Tuning a nanobody against a DUF3253 protein

The starting design is a 123-residue nanobody that sits against the helices and adjoining loops of its target, a bacterial DUF3253 domain-containing protein. Every structure and binding outcome here is a computed prediction, and none comes from an assay.

Target sequence: MSDAAIREAILAAAVARGADKSLCPSEVARALAPEDWRPLMGRVRREAIALAREGRIEVLRKGRPVDPGAEIRGVIRLRIRP

Starting binder: QVQLVESGGGLVQAGGSLRLSCAASESLSSILFMGWFRQAPGPEREFVATIHISDGSTYYRNSVKGRFTISRDNAKNTVYLQMNNMKPEDTAVYYCAAIGRTAANNNPFFAYWGQGTQVTVSS

This is the structural model for those sequences.
Amino acid sequence: MSDAAIREAILAAAVARGADKSLCPSEVARALAPEDWRPLMGRVRREAIALAREGRIEVLRKGRPVDPGAEIRGVIRLRIRP
Amino acid sequence: QVQLVESGGGLVQAGGSLRLSCAASESLSSILFMGWFRQAPGPEREFVATIHISDGSTYYRNSVKGRFTISRDNAKNTVYLQMNNMKPEDTAVYYCAAIGRTAANNNPFFAYWGQGTQVTVSS
Repeated sequence: MSDAAIREAILAAAVARGADKSLCPSEVARALAPEDWRPLMGRVRREAIALAREGRIEVLRKGRPVDPGAEIRGVIRLRIRP
Repeated sequence: QVQLVESGGGLVQAGGSLRLSCAASESLSSILFMGWFRQAPGPEREFVATIHISDGSTYYRNSVKGRFTISRDNAKNTVYLQMNNMKPEDTAVYYCAAIGRTAANNNPFFAYWGQGTQVTVSS
């Protein structure tokens, strides 16, 4: 599974969810490999932060966008930028 | 709407090979991912393999890695599962599934499914 495939899956999931809502990174991993998704989680998180640094999506902590260039620890959610 | 039709199921001896096909009703360019799932006697359908249509990159369930190969033929709007060195535990109904570019209601998960094809591996 290429990084490009993971990025496309993240963007597709965020677009489908819409700018009014957010999604968990695990939803993307589960979409790609429903019973074998945990090994993908680190890569999904990394590619999501990269997309946020490019301005494509937002990374959220506790419902608020965070600076994707800073160190991000703990649980995140993802949202498409309008 | 994407419609998926599997073919190529049947009876095979342990150690044998079988190739499944999944024909899509639309160009594969309208599909983000295709995958194969299977259901043995029991409650749950299990993931087998997925392919990213754009670049052909793949992901496999560990138990089939090295024995099964997912591939695509964009000209024929078809995805394949080549199953080699088959084992009795591979016996299941195999389903083709797709994630389309047009999301089915809020989620772009595997929303399009074929009717399934039976694969039986005798010992």

Residues are numbered sequentially along each chain, rather than by an antibody scheme. In the binder's CDR1 loop, F33 lies on a hydrophobic patch formed by target M1, A5, A9 and L32. CDR2 holds the target's N-terminus, with binder Y59 also reaching target A33, D36 and L40. Binder H52 and R101 make polar contacts with target E8, the end of CDR3 rests around target A13 and A31, and the framework meets the loop around target P34. Both chains have an L32, so watch which is meant.

1. Is predicted binding lower or higher after H52S? Result: Lower. In CDR2, binder H52 rests against target A5 and hydrogen-bonds to target E8, while the shorter serine hardly reaches either. Binder S54 picks up a hydrogen bond to that glutamate, but apparently this does not make up for the missing ring, and binder P108 also loses contact with target A16. The starting sequence remains the working design.

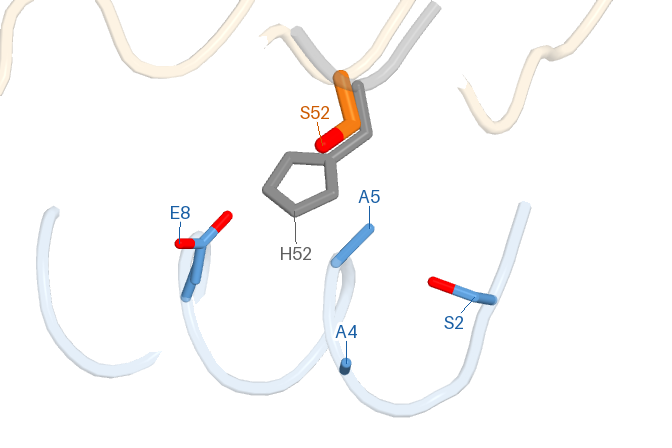
H52S beside target S2, A4, A5 and E8, with the old side chain gray, the new one orange and target residues blue. In every panel, a dashed line is a polar contact in that particular model; a bond that most other predictions lack is treated as absent in the text.

2. What happens to predicted affinity with H52S/F110Y? Result: It rises. Binder S54 again takes over the hydrogen bond to target E8. In CDR3, F110 lies against target A31, whereas Y110 rests on target L32 and hydrogen-bonds to its backbone. Binder R61 also switches its salt bridge from target E35 to D36, and binder E46 is no longer close to the like charge of target E35. Since H52S alone is a setback, the gain points to the tyrosine, probably because it adds a hydroxyl anchor while keeping an aromatic ring. Both substitutions enter the working design.

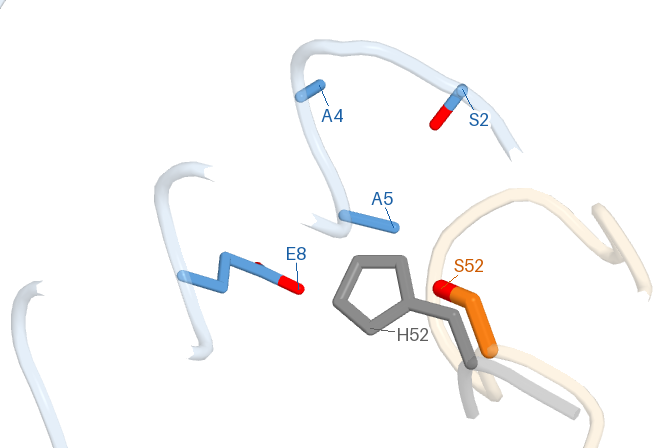
The H52S half of the pair, with target S2, A4, A5 and E8.

3. Is complex formation predicted to be favoured or disfavoured by S57A/A103L? Result: Disfavoured. Binder S57, in CDR2, hydrogen-bonds to the side chain and backbone of target S2. Alanine has no hydroxyl and keeps only the contact with target M1, while the new CDR3 leucine just grazes target V15. The binder shifts, and its F33, F37 and F47 each lose packing. The missing hydrogen bonds are a plausible cause, but the two substitutions cannot be separated, and neither is kept.

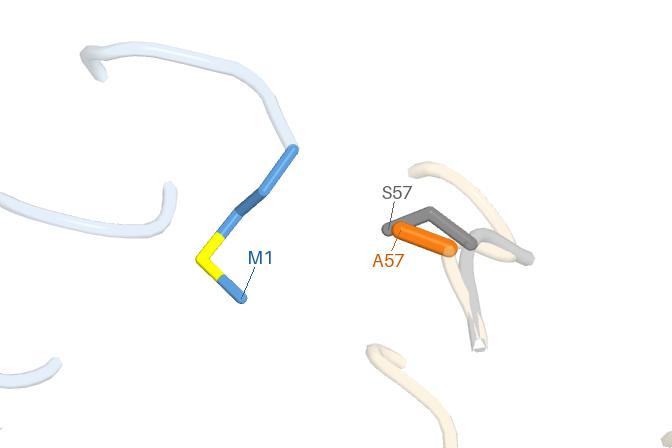
S57A and target M1, with the earlier binder laid onto the new pose.

4. Does L32N weaken or strengthen modelled binding? Result: It weakens it greatly. Binder L32, in CDR1, only brushes target E8 and A12 in the working design, and asparagine still brushes A12. So small a change in contacts does not explain the drop. The leucine may help shape the loop that presents binder F33, and it stays.

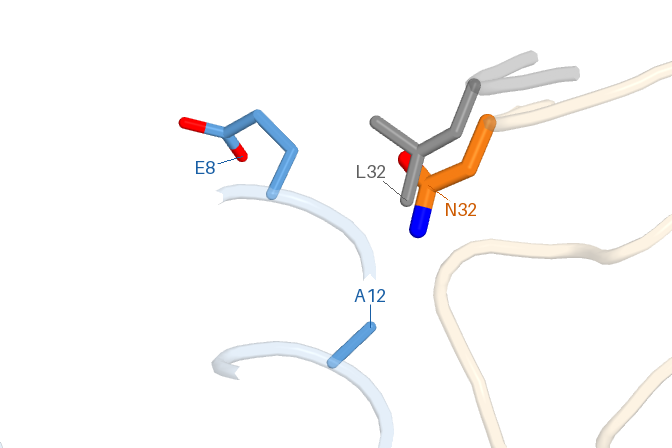
Binder substitution L32N near target E8 and A12.

5. Is S52D expected to improve binding, or is it a liability? Result: It is a serious liability. Binder S52 sits at the edge of target A5 and E8, and with aspartate there the binder cannot be placed reliably on the target. Repulsion between the new carboxylate and target E8 is a likely reason. The working design keeps serine.

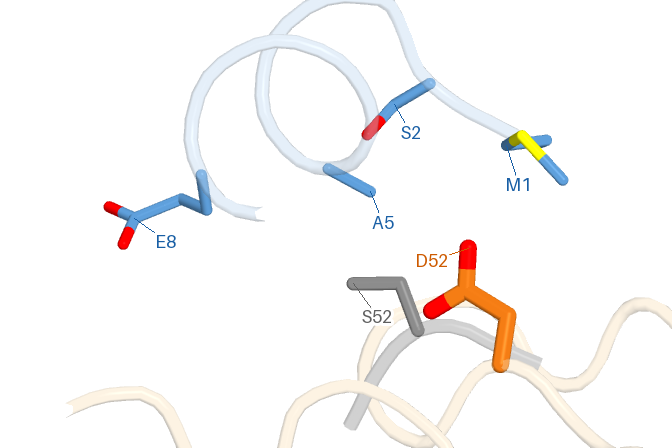
S52D with target M1, S2, A5 and E8.

6. Does R101I leave computed binding lower or higher? Result: Lower. Binder R101, in CDR3, has only a glancing contact with target E8 at this stage, and isoleucine settles against target A12 instead. Elsewhere, binder R61 loses its salt bridge, binder Y110 its hydrogen bond, and binder F33 its contact with target A5. The new hydrophobic contact seems a poor trade for these and for a positive charge near a glutamate, so arginine stays.

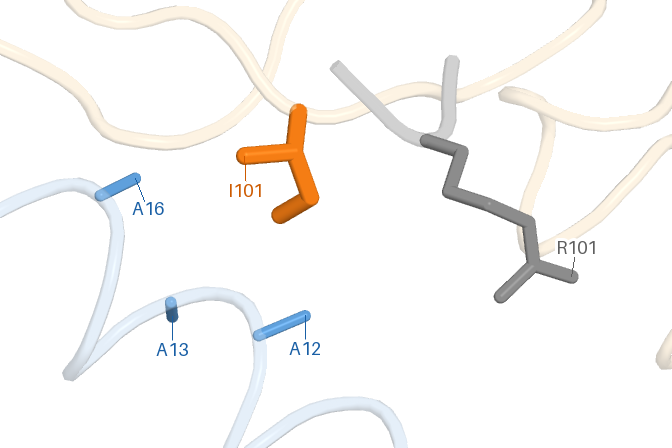
R101I near target A12, A13 and A16, with the earlier binder laid onto the new pose.

7. How does predicted affinity respond to F109Q? Result: It rises. Binder F109 lies against target A13 and A31, while glutamine makes no lasting contact with the target. Nearby in CDR3, however, N107 gains a hydrogen bond to target R17. Removing the bulky ring may let the loop settle more favourably, which suggests that a residue can touch the target without being the best choice for its position. F109Q joins the working design.

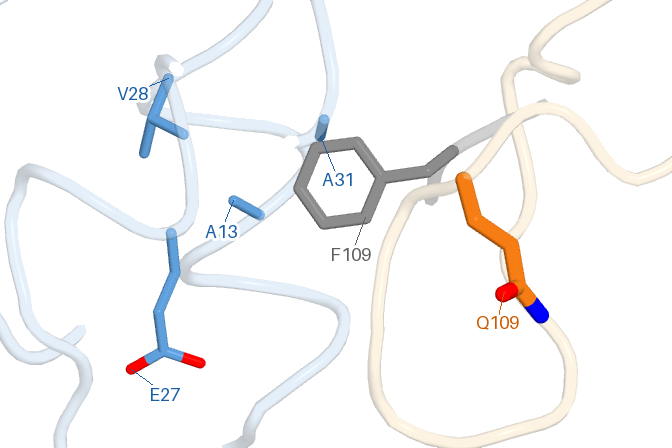
F109Q with target A13, E27, V28 and A31.

8. Does D55E favour or disfavour the modelled complex? Result: It disfavours it. Binder D55, in CDR2, hydrogen-bonds to target S2. Glutamate carries the same charge but is one carbon longer, and it lies against target A4 and A5 without making that bond. Reach appears to matter here, and aspartate is retained.

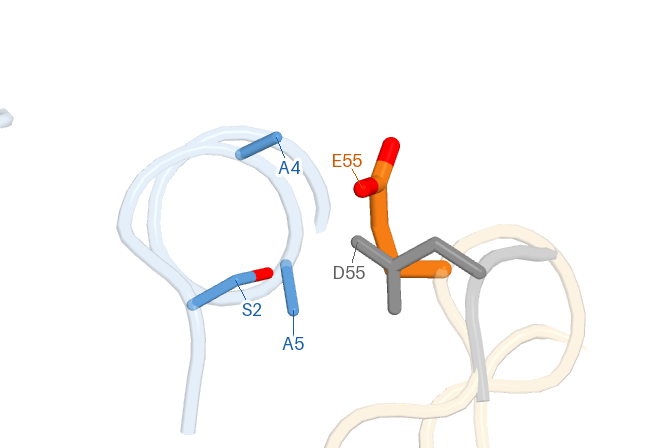
D55E beside target S2, A4 and A5.

9. Is F33Q predicted to weaken or strengthen binding? Result: It weakens it sharply. The ring of binder F33 spans target M1, A5, A9 and L32. Glutamine keeps only target L32 from that patch and adds a hydrogen bond to the backbone of target A31. Binder L32 and I99 find new packing, but these gains apparently cannot replace a flat, nonpolar ring on a nonpolar surface. The substitution is dropped.

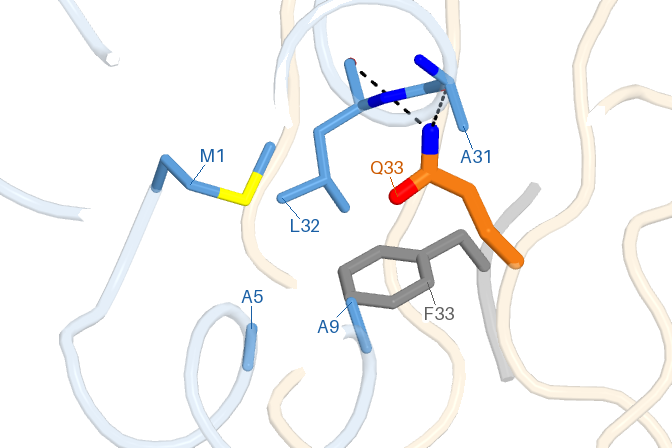
F33Q among target M1, A5, A9, A31 and L32.

10. Is F33Y an improvement or a liability for predicted binding? Result: A major liability. Tyrosine adds only a hydroxyl to the ring covering the target's hydrophobic patch, yet no dependable bound arrangement emerges. The patch may have neither room nor a hydrogen-bonding partner for that group. Phenylalanine stays.

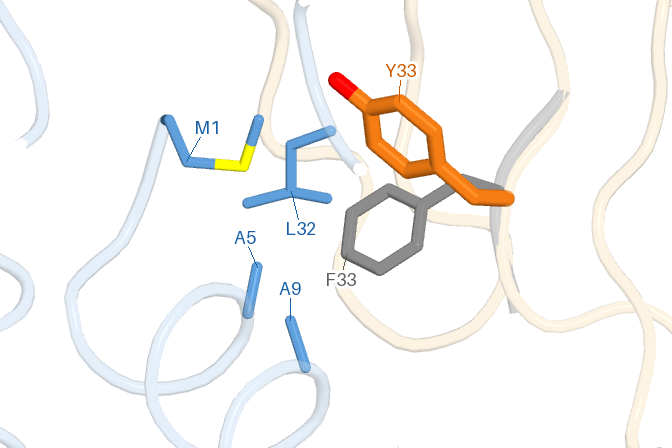
F33Y laid onto the earlier design's pose, with target M1, A5, A9 and L32.

11. Is modelled binding lower or higher with F33W? Result: Much lower. Tryptophan is aromatic and largely nonpolar, but with it in place of binder F33 the docking becomes uncertain. Its double ring is probably too large for the site. Taken with glutamine and tyrosine, this suggests that the patch selects for both shape and hydrophobicity. The working design is unchanged.

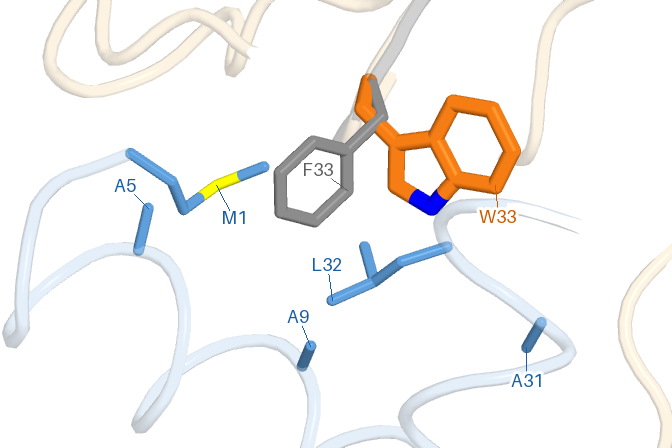
F33W laid onto the earlier design's pose, with target M1, A5, A9, A31 and L32.

12. What happens to computed affinity when the binder takes L32R? Result: It falls steeply. Binder L32 now rests against target E8, so arginine could in principle form a salt bridge, but the prediction settles on no convincing complex. Both asparagine and arginine fare badly here, which fits a need for a nonpolar side chain, perhaps to support CDR1. Leucine is kept.

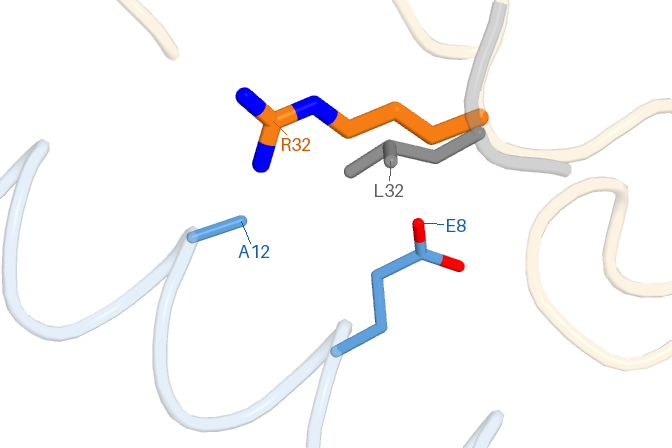
Binder substitution L32R laid onto the earlier design's pose, near target E8 and A12.

13. Is predicted complex formation favoured or disfavoured by S54Q/P108R? Result: Strongly disfavoured. Binder S54 hydrogen-bonds to target E8, and binder P108 sits against target A13. With longer polar side chains at both positions, the binder has no trustworthy placement. Glutamine might overshoot the glutamate, or arginine might suit the alanine surface poorly, but the pair does not show which matters. Neither is carried forward.

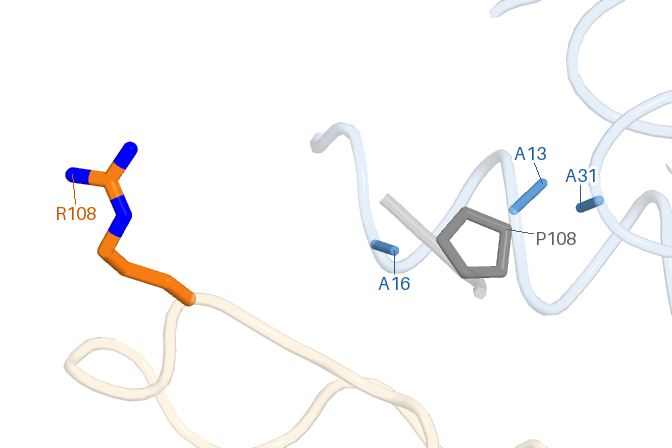
P108R laid onto the earlier design's pose, with target A13, A16 and A31.

14. Does S54L weaken or strengthen computed binding? Result: It weakens it greatly. Leucine cannot make the hydrogen bond that binder S54 offers target E8, and the bound geometry becomes unreliable. A greasy side chain beside a carboxylate is a likely mismatch, and the added bulk may also crowd CDR2. Serine remains.

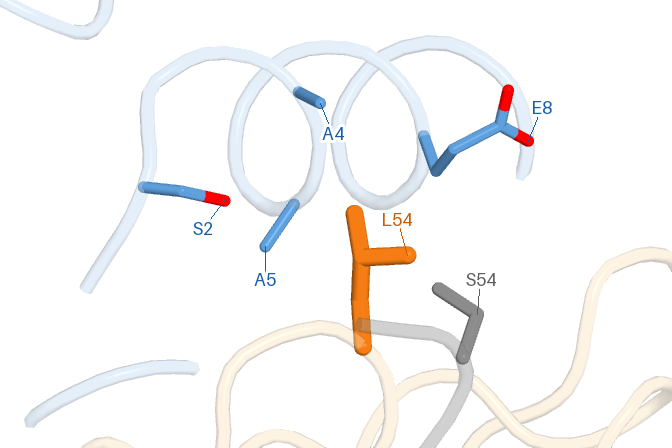
S54L beside target S2, A4, A5 and E8.

15. Does S52L/Y59Q help predicted binding, or is it a liability? Result: It is a severe liability. Binder S52 only skims the target, while binder Y59 lies across target M1, A33, D36 and L40 and hydrogen-bonds to the D36 backbone. The variant gives no reliable complex to inspect. Losing the tyrosine's broad contact could be enough, but so could placing leucine near target E8. Both substitutions are set aside.

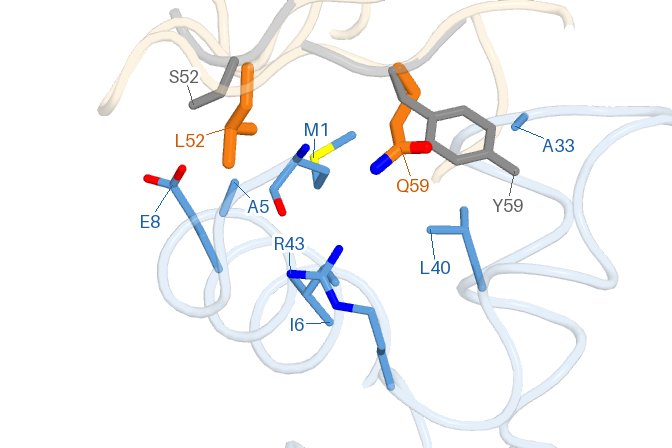
S52L/Y59Q laid onto the earlier design's pose, with target residues including M1, A5, E8, A33 and L40.

16. Is expected binding lower or higher after F33G/S57T? Result: Far lower. The binder adopts a different pose. Its G33 leaves the hydrophobic patch and just grazes target A16, while its T57 lies on target V15, giving up the serine's contacts with target M1 and S2. Losing the ring would fit the other results at binder position 33, although threonine may contribute too. Neither is kept.

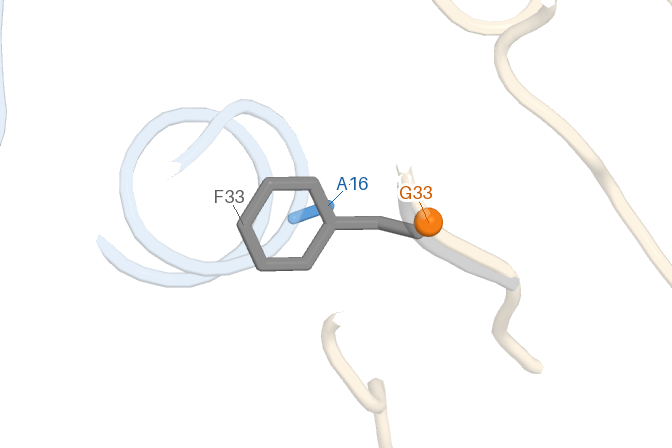
F33G and target A16, with the earlier binder laid onto the new pose.

17. What does S52R do to predicted affinity? Result: Affinity drops sharply. Binder S52 lies lightly against target A5 and E8, and although arginine complements the glutamate's charge, no well-defined complex results. Histidine fits here in the starting design, so size alone is an incomplete explanation. The site may be too confined for so long a side chain, or unsuited to a full charge of either sign. Serine stays.

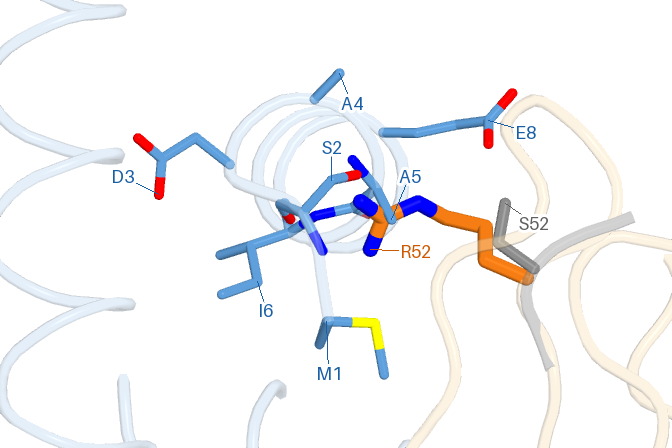
S52R laid onto the earlier design's pose, with target M1 through I6 and E8.

18. Does P108L favour or disfavour complex formation in the prediction? Result: It favours it. In CDR3, P108 rests only on target A13, whereas leucine keeps that contact and extends to target A9 and A31. These alanines form a low, nonpolar surface that a branched hydrophobic side chain probably covers more fully. P108L enters the working design.

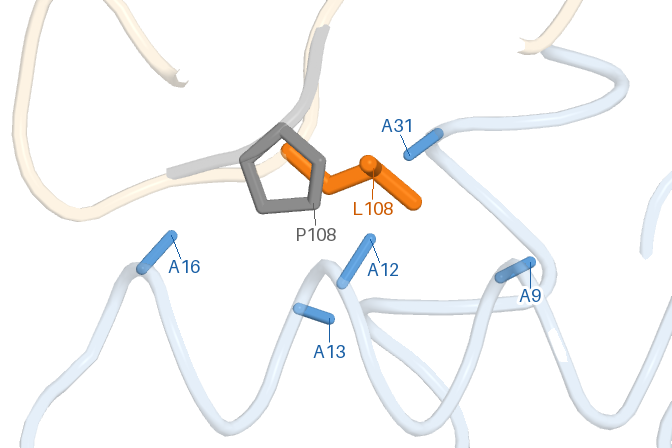
P108L among target A9, A12, A13, A16 and A31.

The best design overall carries H52S/P108L/F109Q/F110Y. Its predicted binding is far better than that of the starting design, and its interface is modelled with confidence.

Final binder: QVQLVESGGGLVQAGGSLRLSCAASESLSSILFMGWFRQAPGPEREFVATISISDGSTYYRNSVKGRFTISRDNAKNTVYLQMNNMKPEDTAVYYCAAIGRTAANNNLQYAYWGQGTQVTVSS

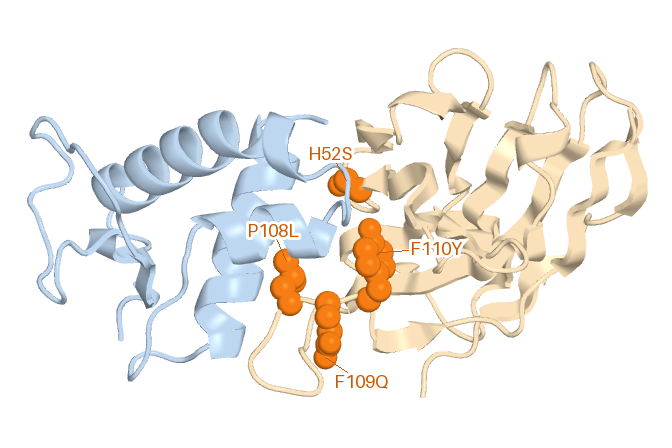
The whole final complex, with the target pale blue, the binder pale orange and side chains that differ from the start shown as orange spheres.

So what does this target want from a binder? The predictions favour well-fitted hydrophobic side chains: phenylalanine at binder position 33 on target M1, A5, A9 and L32, leucine beside it at 32, and leucine at 108 over the target's alanines. They also favour tyrosine at binder position 110, where it can bond to the target backbone, and glutamine over phenylalanine at 109. Binder F37, F47 and Y59 cover the loop around target P34, although none is tested alone.

Around that core, the predictions favour short polar side chains in CDR2, with binder S54 facing target E8 and binder D55 and S57 facing target S2. In the final model, binder R101 and R61 form salt bridges with target E8 and D36 respectively, and binder N106 and N107 hold target R17.

The changes to avoid in the binder, on these predictions, are replacing F33 even with another aromatic, putting a polar residue at 32, putting a charge of either sign at 52, lengthening the side chains at 54 or 55, and trading R101 for a hydrophobic residue such as isoleucine.